# Side-chain replacements in a minibinder for an ABC transporter

The target is an ABC transporter from Aphanothecaceae, possibly just one domain of it. Its binding site combines the edge of a beta strand with helices and loops carrying both hydrophobic and charged side chains.

Target sequence: MTNKNTIEFVAGRHSTALINQLAEELNLTPEEVVQKGITFMALYAGLRRENNGHILLQEGNDPPRILTL

The minibinder has 93 residues, forming three helices and a strand.

Starting sequence: SIRMSLREFYLLGFAALIILYEAVGGPGMSDDELRQFVYDFVEEFFYNFFGKDQPEDVTDEIIDKMANSMFNIMRNAPDEDEEVVYTVTVDLQ

The two are predicted to dock like this:
């Protein structure tokens, strides 16, 4: 089952400036930046609620680093 | 567990900063409050990221550079009075 939700994010000028800068640096639309931010917060919160939640960070061919939340 | 690159992690963290900023009433902050908020967020994010196993010298320089860059972007935002509405679809897993 797909758990998709539509969210309206209202941003003032400071947030819009950051959104536009990130969009340019990431080669994304401003909407994609907002989507990714919300998704990451939800993911982060979910992983913190798990007893063994963690993120694996990969730099090139180095061994992954484990970020325990 | 979730796998991502370091670059993806930083960029997602910065996007999350934007969401948190609006949630805590950020537009009412003075310049000093904004700088402190951005610095505290970036420092806490990197601390959770770097844990016990990270190179210490890289962490401090990255935190300072990123926090200052973000603060300056926000402080120098164009003088636009209207709010922008972003309609986004998120897939919660």
């Amino acid at each position: 089952m797909t758990n998709k939700n539509t969210i309206e994010f209202v941003a003032g000028r400071h947030s819009t400036a950051l959104i536009n800068q990130l969009a340019e640096e990431l080669n994304l639309t401003p909407e994609e930046v907002v989507q990714k931010g919300i998704t990451f917060m939800a993911l982060y919160a979910g992983l913190r609620r798990e007893n063994n939640g963690h993120i694996l960070l990969q730099e090139g061919n180095d061994p992954p680093r484990i970020l325990t939340l | 567990s979730i796998r991502m690159s370091l670059r993806e992690f930083y960029l997602l963290g910065f996007a999350a900063l934007i969401i948190l900023y609006e949630a805590v009433g950020g537009p009412g902050m003075s310049d000093d409050e904004l700088r402190q908020f951005v610095y505290d967020f970036v420092e806490e994010f990197f601390y959770n990221f770097f844990g016990k196993d990270q190179p210490e010298d890289v962490t401090d320089e990255i935190i300072d550079k990123m926090a200052n860059s973000m603060f300056n972007i926000m402080r120098n935002a164009p003088d636009e009075d209207e709010e922008v509405v972003y309609t986004v679809t998120v897939d919660l897993q």

Every structure and every change in binding described here is predicted rather than measured. Replacements are always in the binder, and each mutant is built from and compared with the template, the best design so far.

1. Binder Glu22, in helix 1, rests on target Phe9 and hydrogen-bonds to the target's Ser15 and Gly12 backbone. Binder Met70, in helix 3, touches target Leu18. Does p.Glu22Arg with p.Met70Gln reduce the binder's hold? Yes, the predicted hold is greatly reduced, and the complex cannot be modelled reliably. Arginine cannot accept hydrogen bonds as glutamate does, and glutamine is a polar partner for leucine, so either could be responsible.

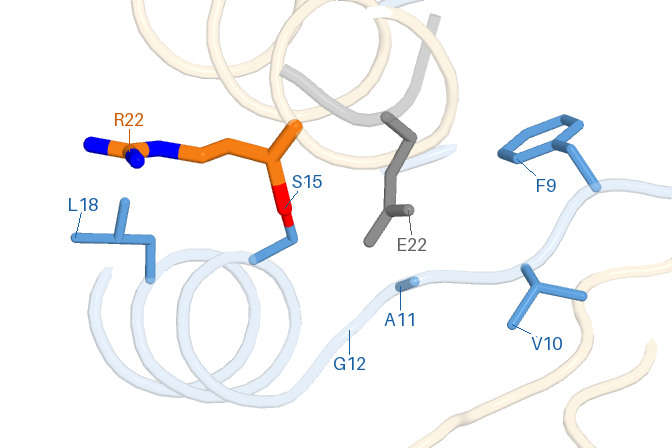
The p.Glu22Arg site, with the old side chain gray, the new one orange, and target residues including Phe9, Gly12 and Ser15 blue. Each close-up shows one of several predicted models, with close polar atoms joined by dashes; the text follows the consensus of the predictions, so the two can differ.

2. Binder Ala16, in helix 1, touches target Met41, while the strand's Tyr86 lies against target Phe9, Ala11, Ile19, Pro30, Glu31 and Val34. With p.Ala16Lys and p.Tyr86Arg, plus p.Glu22Ile at the hydrogen-bonding glutamate, is binding tightened or loosened? Loosened, the prediction suggests. No trustworthy pose emerges. Positive charges on largely hydrophobic surfaces and the loss of glutamate's hydrogen bonds are all plausible costs.

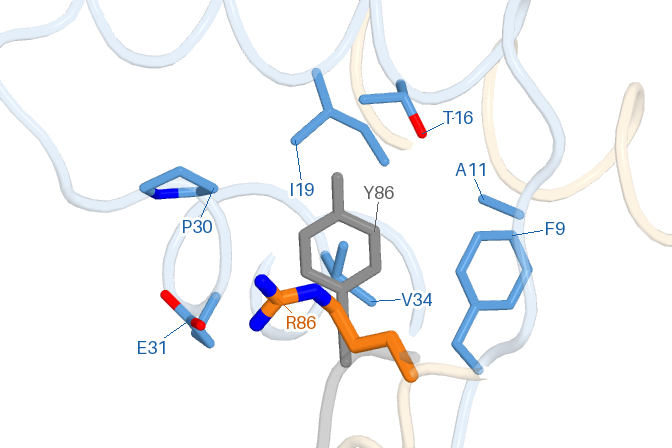
The p.Tyr86Arg site near target Phe9, Ile19 and Val34, with the mutant laid onto the template's pose.

3. Met4, in the binder's opening loop, touches target Phe40 and Ile55. What happens to binding in the p.Met4Val mutant? It is predicted to stay put. The shorter valine loses both contacts but keeps the backbone hydrogen bonds to target Leu56 and Gln58. Binder Ile2 picks up target Ile55, which may compensate.

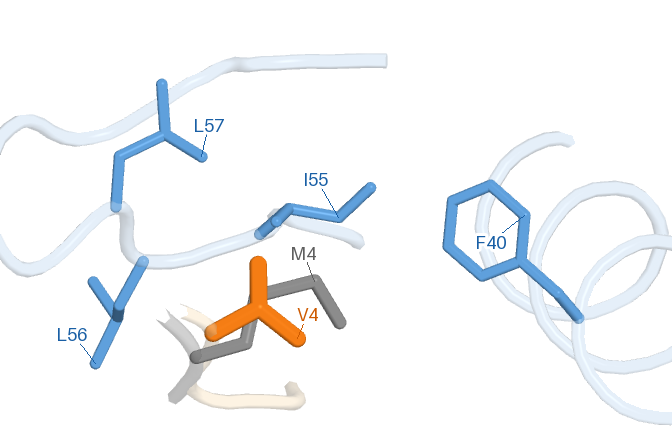
The p.Met4Val site beside target Phe40, Ile55 and Leu56.

4. In binder helix 1, Phe9 touches target Phe40, Leu57 and Leu67, while binder Ile18 nestles among target Phe9, Ser15, Leu18 and Ile19. Would p.Phe9Trp with p.Ile18Met be a step backward? Yes, predicted binding worsens, and the binder's placement becomes uncertain. Both replacements remain hydrophobic, suggesting a problem of size or shape at one or both positions.

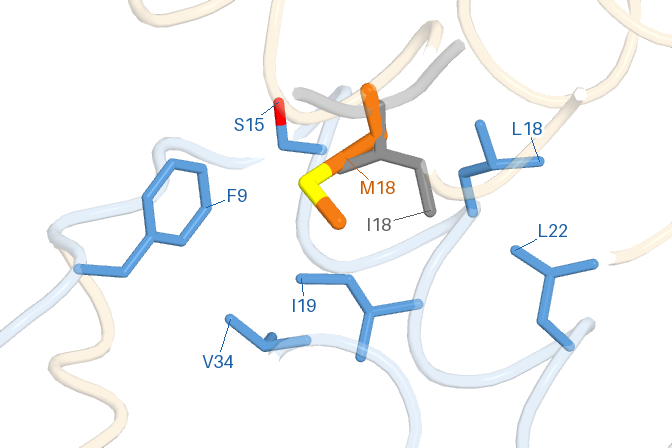
The p.Ile18Met site among target Phe9, Ser15, Leu18 and Ile19.

5. The binder's first residue, Ser1, leans on target His54. Does p.Ser1Asp weaken the hold on the target? Yes, the computed hold is reduced. Aspartate lies against target Leu56 instead. A negative charge may be unwelcome beside that hydrophobic side chain, though this small shift is only a partial explanation.

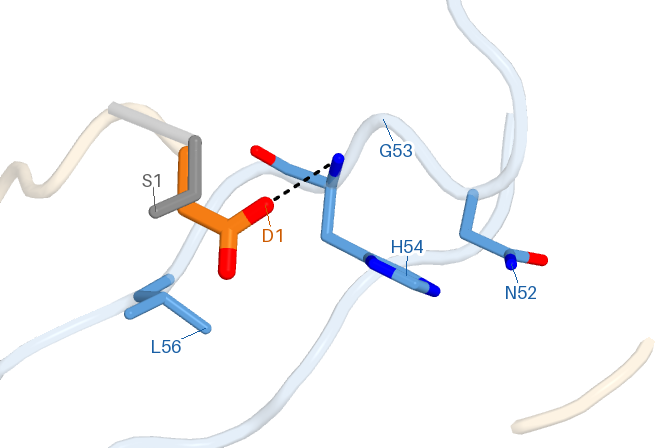
The p.Ser1Asp site near target His54 and Leu56.

6. Binder Ala16 offers target Met41 only a methyl group. With p.Ala16Val, is binding tightened or loosened? Seemingly neither, as modelled. Valine keeps that contact and also reaches target Phe40, so there appears to be room for a larger side chain but little reward for filling it.

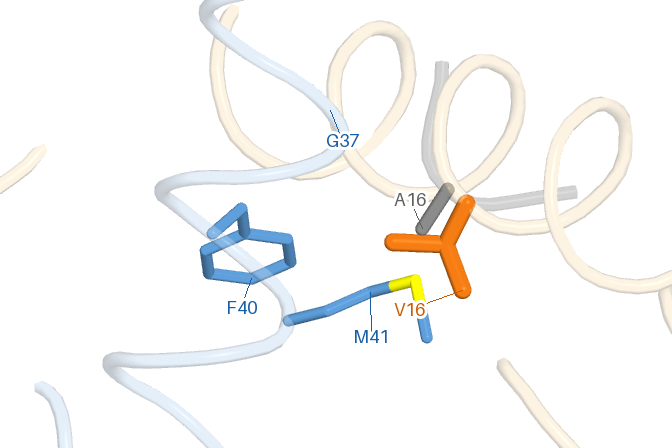
The p.Ala16Val site facing target Gly37, Phe40 and Met41.

7. Binder Leu11, in helix 1, touches target Leu26, and binder Ile18 sits between the target's Phe9 and its neighbouring helix. What happens to binding with p.Leu11Ala and p.Ile18Leu? It is predicted to go down, with no dependable pose to inspect. Alanine removes hydrophobic surface, while leucine branches differently from isoleucine, and either could spoil the fit.

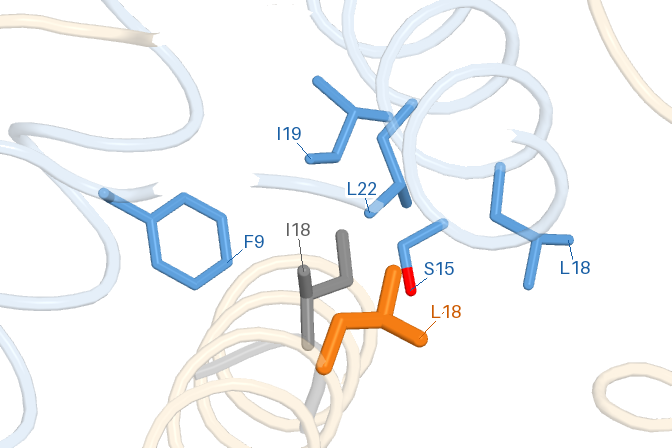
The p.Ile18Leu site among target Phe9, Leu18, Ile19 and Leu22.

8. Would p.Ala16Gln, at the alanine facing target Met41, be a step backward? No, the prediction is more like standing still. Glutamine keeps the contact, and elsewhere binder Arg7 forms a salt bridge with target Glu25. The position apparently accommodates a longer, uncharged polar side chain without benefiting from it.

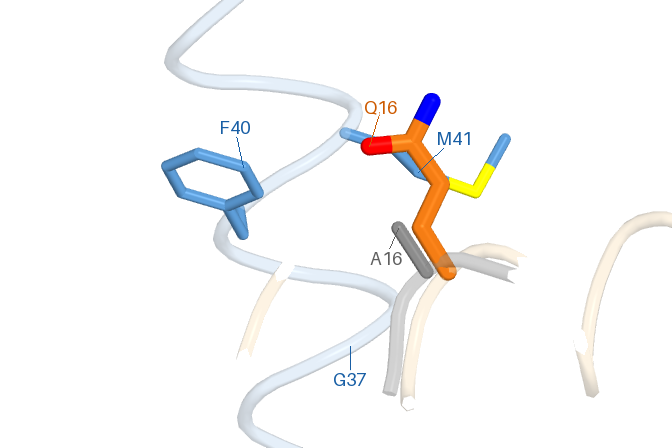
The p.Ala16Gln site beside target Gly37, Phe40 and Met41.

9. Leu20, in binder helix 1, has no lasting contact with the target. Does p.Leu20Phe reduce the binder's hold? No, the predicted hold is unaffected. The ring only grazes target Met41, probably burying too little surface to matter.

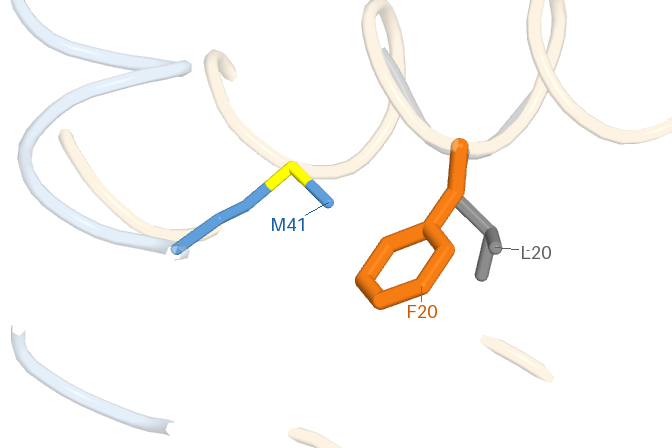
The p.Leu20Phe site near target Met41.

10. Binder Ser1 touches target His54, Met74 in binder helix 3 touches target His14 and Leu18, and binder Tyr86 covers the patch around target Ile19. With p.Ser1Ala, p.Met74Ser and p.Tyr86Leu, is binding tightened or loosened? Neither, by the look of the prediction. Alanine keeps its contact, while the new serine lets go. Leucine retains the backbone pairing and still meets target Phe9, Ile19, Pro30 and Glu31, suggesting that a sizeable hydrophobic group can stand in for the ring.

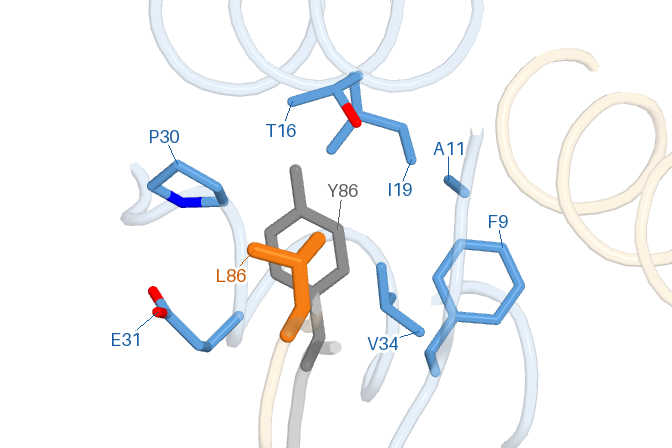
The p.Tyr86Leu site against target Phe9, Ile19, Pro30 and Glu31.

11. Ile2, in the binder's opening loop, touches target Leu43, and binder Phe9 meets target Phe40, Leu57 and Leu67. What happens to binding with p.Ile2Leu and p.Phe9Val? It is expected to stay put. Leucine preserves its contact, but valine merely brushes target Leu57, so the binder's aromatic ring here seems dispensable.

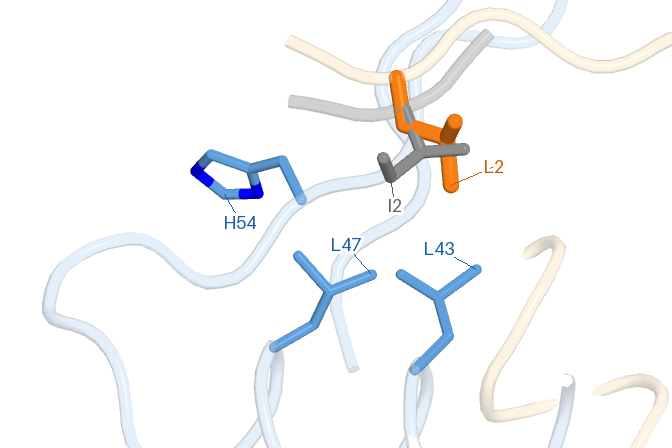
The p.Ile2Leu site near target Leu43, Leu47 and His54.

12. Arg7, in binder helix 1, skims target Glu25, Leu26 and Glu59. Binder Glu22 bonds to target Gly12 and Ser15, and Val85 on the binder's strand touches target Glu8. Would p.Arg7Tyr, p.Glu22Asp and p.Val85Tyr be a step backward? Yes, predicted binding worsens sharply, leaving no reliable pose. Aspartate keeps glutamate's charge but may be too short for its hydrogen bonds, although either tyrosine could also contribute.

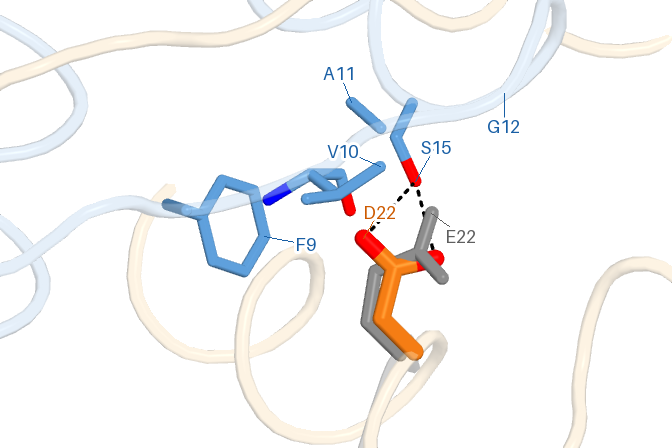
The p.Glu22Asp site beside target Phe9, Gly12 and Ser15.

13. Pro55, in a binder loop, lightly brushes target Arg65. Does p.Pro55Asp loosen the hold? No, the computed hold is about the same. The new aspartate finds no steady partner. Binder Asp53 forms a salt bridge with target Arg65, perhaps too exposed to water to add much.

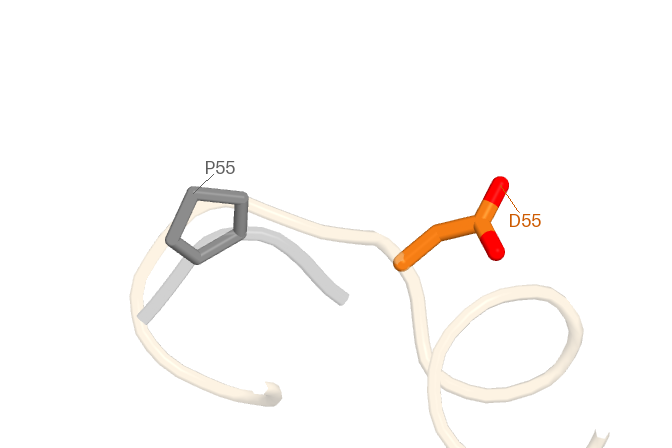
The p.Pro55Asp site, with the old binder laid onto the new pose and no target residue close enough to draw.

14. Ile73, in binder helix 3, rests on target Ala17, Leu18 and Gln21. With p.Ile73Arg, is binding tightened or loosened? Tightened, according to the prediction, and this mutant becomes the template. Arginine hydrogen-bonds to target Gln21 and forms a salt bridge with target Glu25. Its long, positively charged side chain probably suits this polar flank of the helix better than isoleucine does.

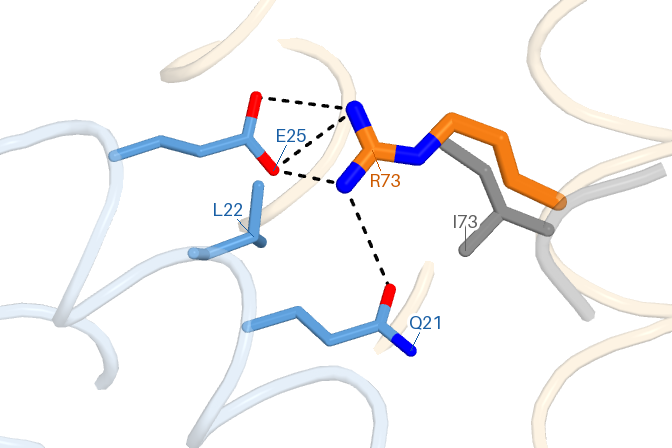
The p.Ile73Arg site near target Gln21 and Glu25, with the old binder laid onto the new pose.

15. In this template, binder Pro55 has no steady partner, while another binder loop residue, Glu80, engages target Arg13, Thr16, Ala17 and Asn20. What happens to binding with p.Pro55Asp and p.Glu80Asp? It likely stays put, as computed. Binder Asp55 remains unengaged, and Asp80 keeps the same partners, including a hydrogen bond to target Asn20, so the shorter acid apparently reaches far enough.

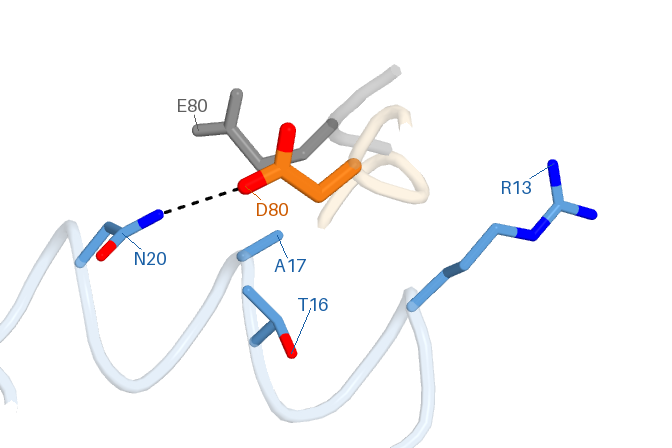
The p.Glu80Asp site beside target Arg13, Thr16, Ala17 and Asn20.

16. Ala77, in the loop after binder helix 3, touches target Leu18 and makes a backbone hydrogen bond to target His14. Binder Tyr86 covers target Ala11, Ile19, Pro30, Glu31 and Val34. Would p.Ala77Tyr with p.Tyr86Thr be a step backward? Yes, modelled binding worsens. The new tyrosine adds contacts with target Ala17 and Gln21, while threonine hydrogen-bonds to target Thr16 but abandons the old ring's packing. That uncovered patch is the likelier cost, though neither replacement is tested alone.

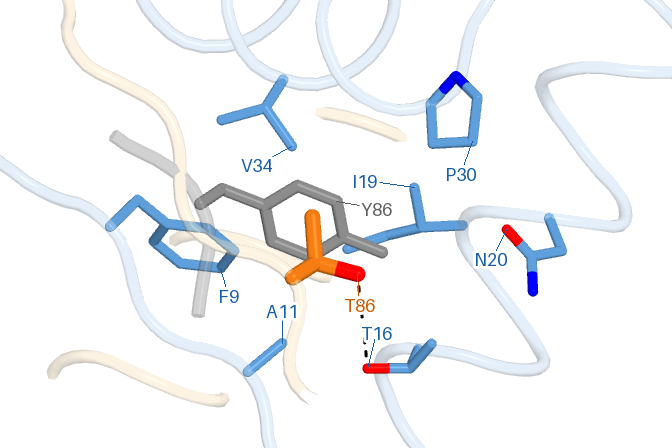
The p.Tyr86Thr site near target Ala11, Thr16, Ile19 and Val34.

17. Binder Ile2 touches target Leu43. In binder helix 2, Phe45 meets target Phe40 and Tyr44, and binder Asn48 grazes target Arg48. Do p.Ile2Met, p.Phe45Ala and p.Asn48Lys reduce the hold? No, the predicted hold becomes firmer, and all three enter the template. Methionine keeps target Leu43 but loses the backbone pairing, alanine keeps target Tyr44, and lysine brushes target Leu47. Binder helix 1 gains contacts with target Gly37 and Met41. Removing the bulky ring may let the helices settle differently, but the contacts single out no cause.

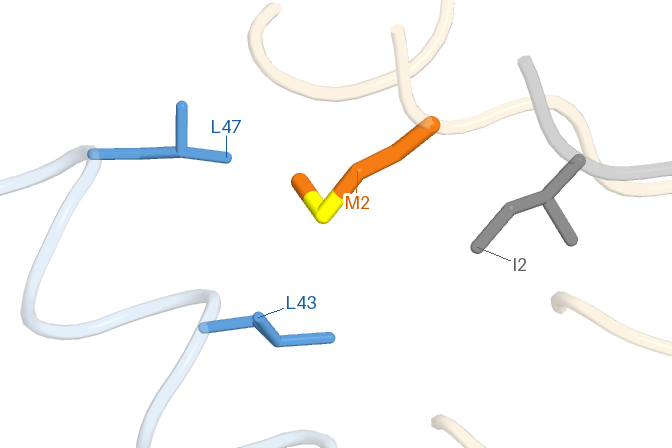
The p.Ile2Met site near target Leu43 and Leu47, with the old binder laid onto the new pose.

18. Binder Met2 now lies against target Leu43. With p.Met2Phe, is binding tightened or loosened? Seemingly neither, in the prediction, so methionine stays. Phenylalanine makes no persistent contact, which suggests that this position contributes little in the current template.

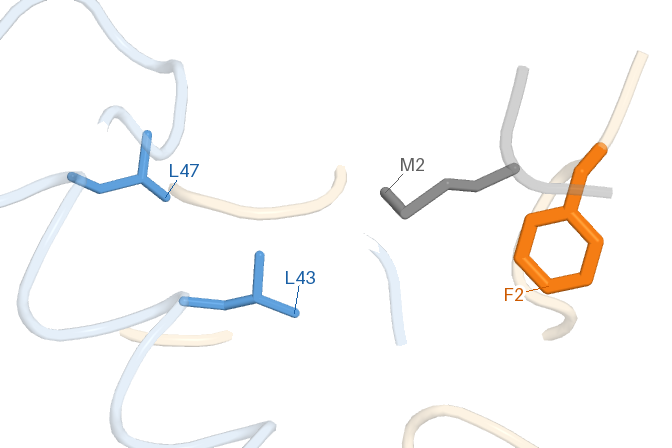
The p.Met2Phe site near target Leu43 and Leu47.

19. Glu44, in binder helix 2, touches and hydrogen-bonds to target Tyr44, while Asp57, in a binder loop, has no steady partner. What happens to binding with p.Glu44Asp and p.Asp57Leu? It is predicted to go up, and both replacements are kept. Aspartate retains the tyrosine contacts and adds a salt bridge to target Arg49, which binder Tyr47 now touches too. That bridge is a plausible reason, although the leucine, still without a target partner, could help indirectly.

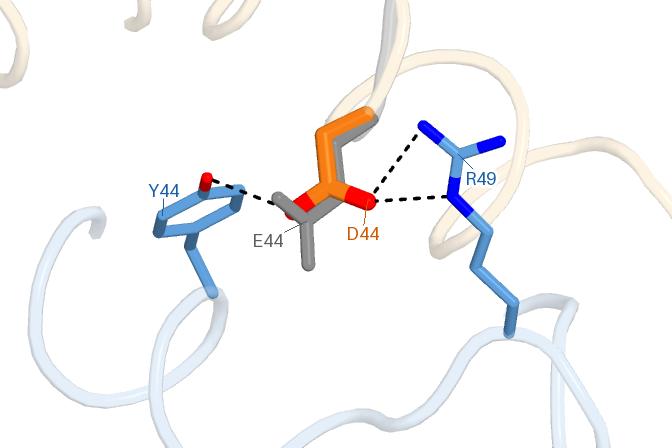
The p.Glu44Asp site beside target Tyr44 and Arg49, with the old binder laid onto the new pose.

Mutant 19 is the best design overall, with far better predicted binding than the start. It carries p.Ile2Met, p.Glu44Asp, p.Phe45Ala, p.Asn48Lys, p.Asp57Leu and p.Ile73Arg.

Final sequence: SMRMSLREFYLLGFAALIILYEAVGGPGMSDDELRQFVYDFVEDAFYKFFGKDQPELVTDEIIDKMANSMFNRMRNAPDEDEEVVYTVTVDLQ

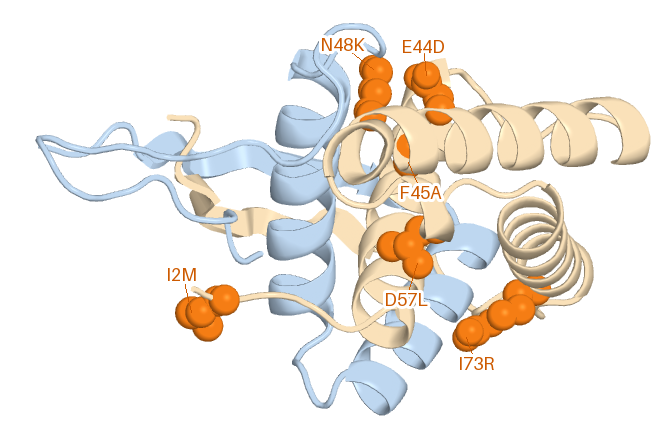
The final complex, with the target pale blue, the binder pale orange, and side chains that differ from the start as orange spheres.

For this target, the predictions favor a hydrophobic face on binder helix 1, including Leu11 and Ile18, with Glu22 reaching the target's Gly12 and Ser15. They also favor a binder strand paired with the target's edge, carrying tyrosine or leucine at position 86 over target Ile19 and Pro30. Around this core, complementary charges appear useful: binder Arg73 opposite target Glu25 has the clearest support, followed by binder Asp44 opposite target Arg49. Binder Ala45 and Lys48 are favored only as part of a group, while positions 2, 4, 16, 20 and 55 allow some variety.

The predictions argue against aspartate at binder position 1. They also discourage replacing binder Glu22, even with aspartate, reshaping Ile18, or putting arginine or threonine at position 86, although those warnings all rest on mutants with several replacements.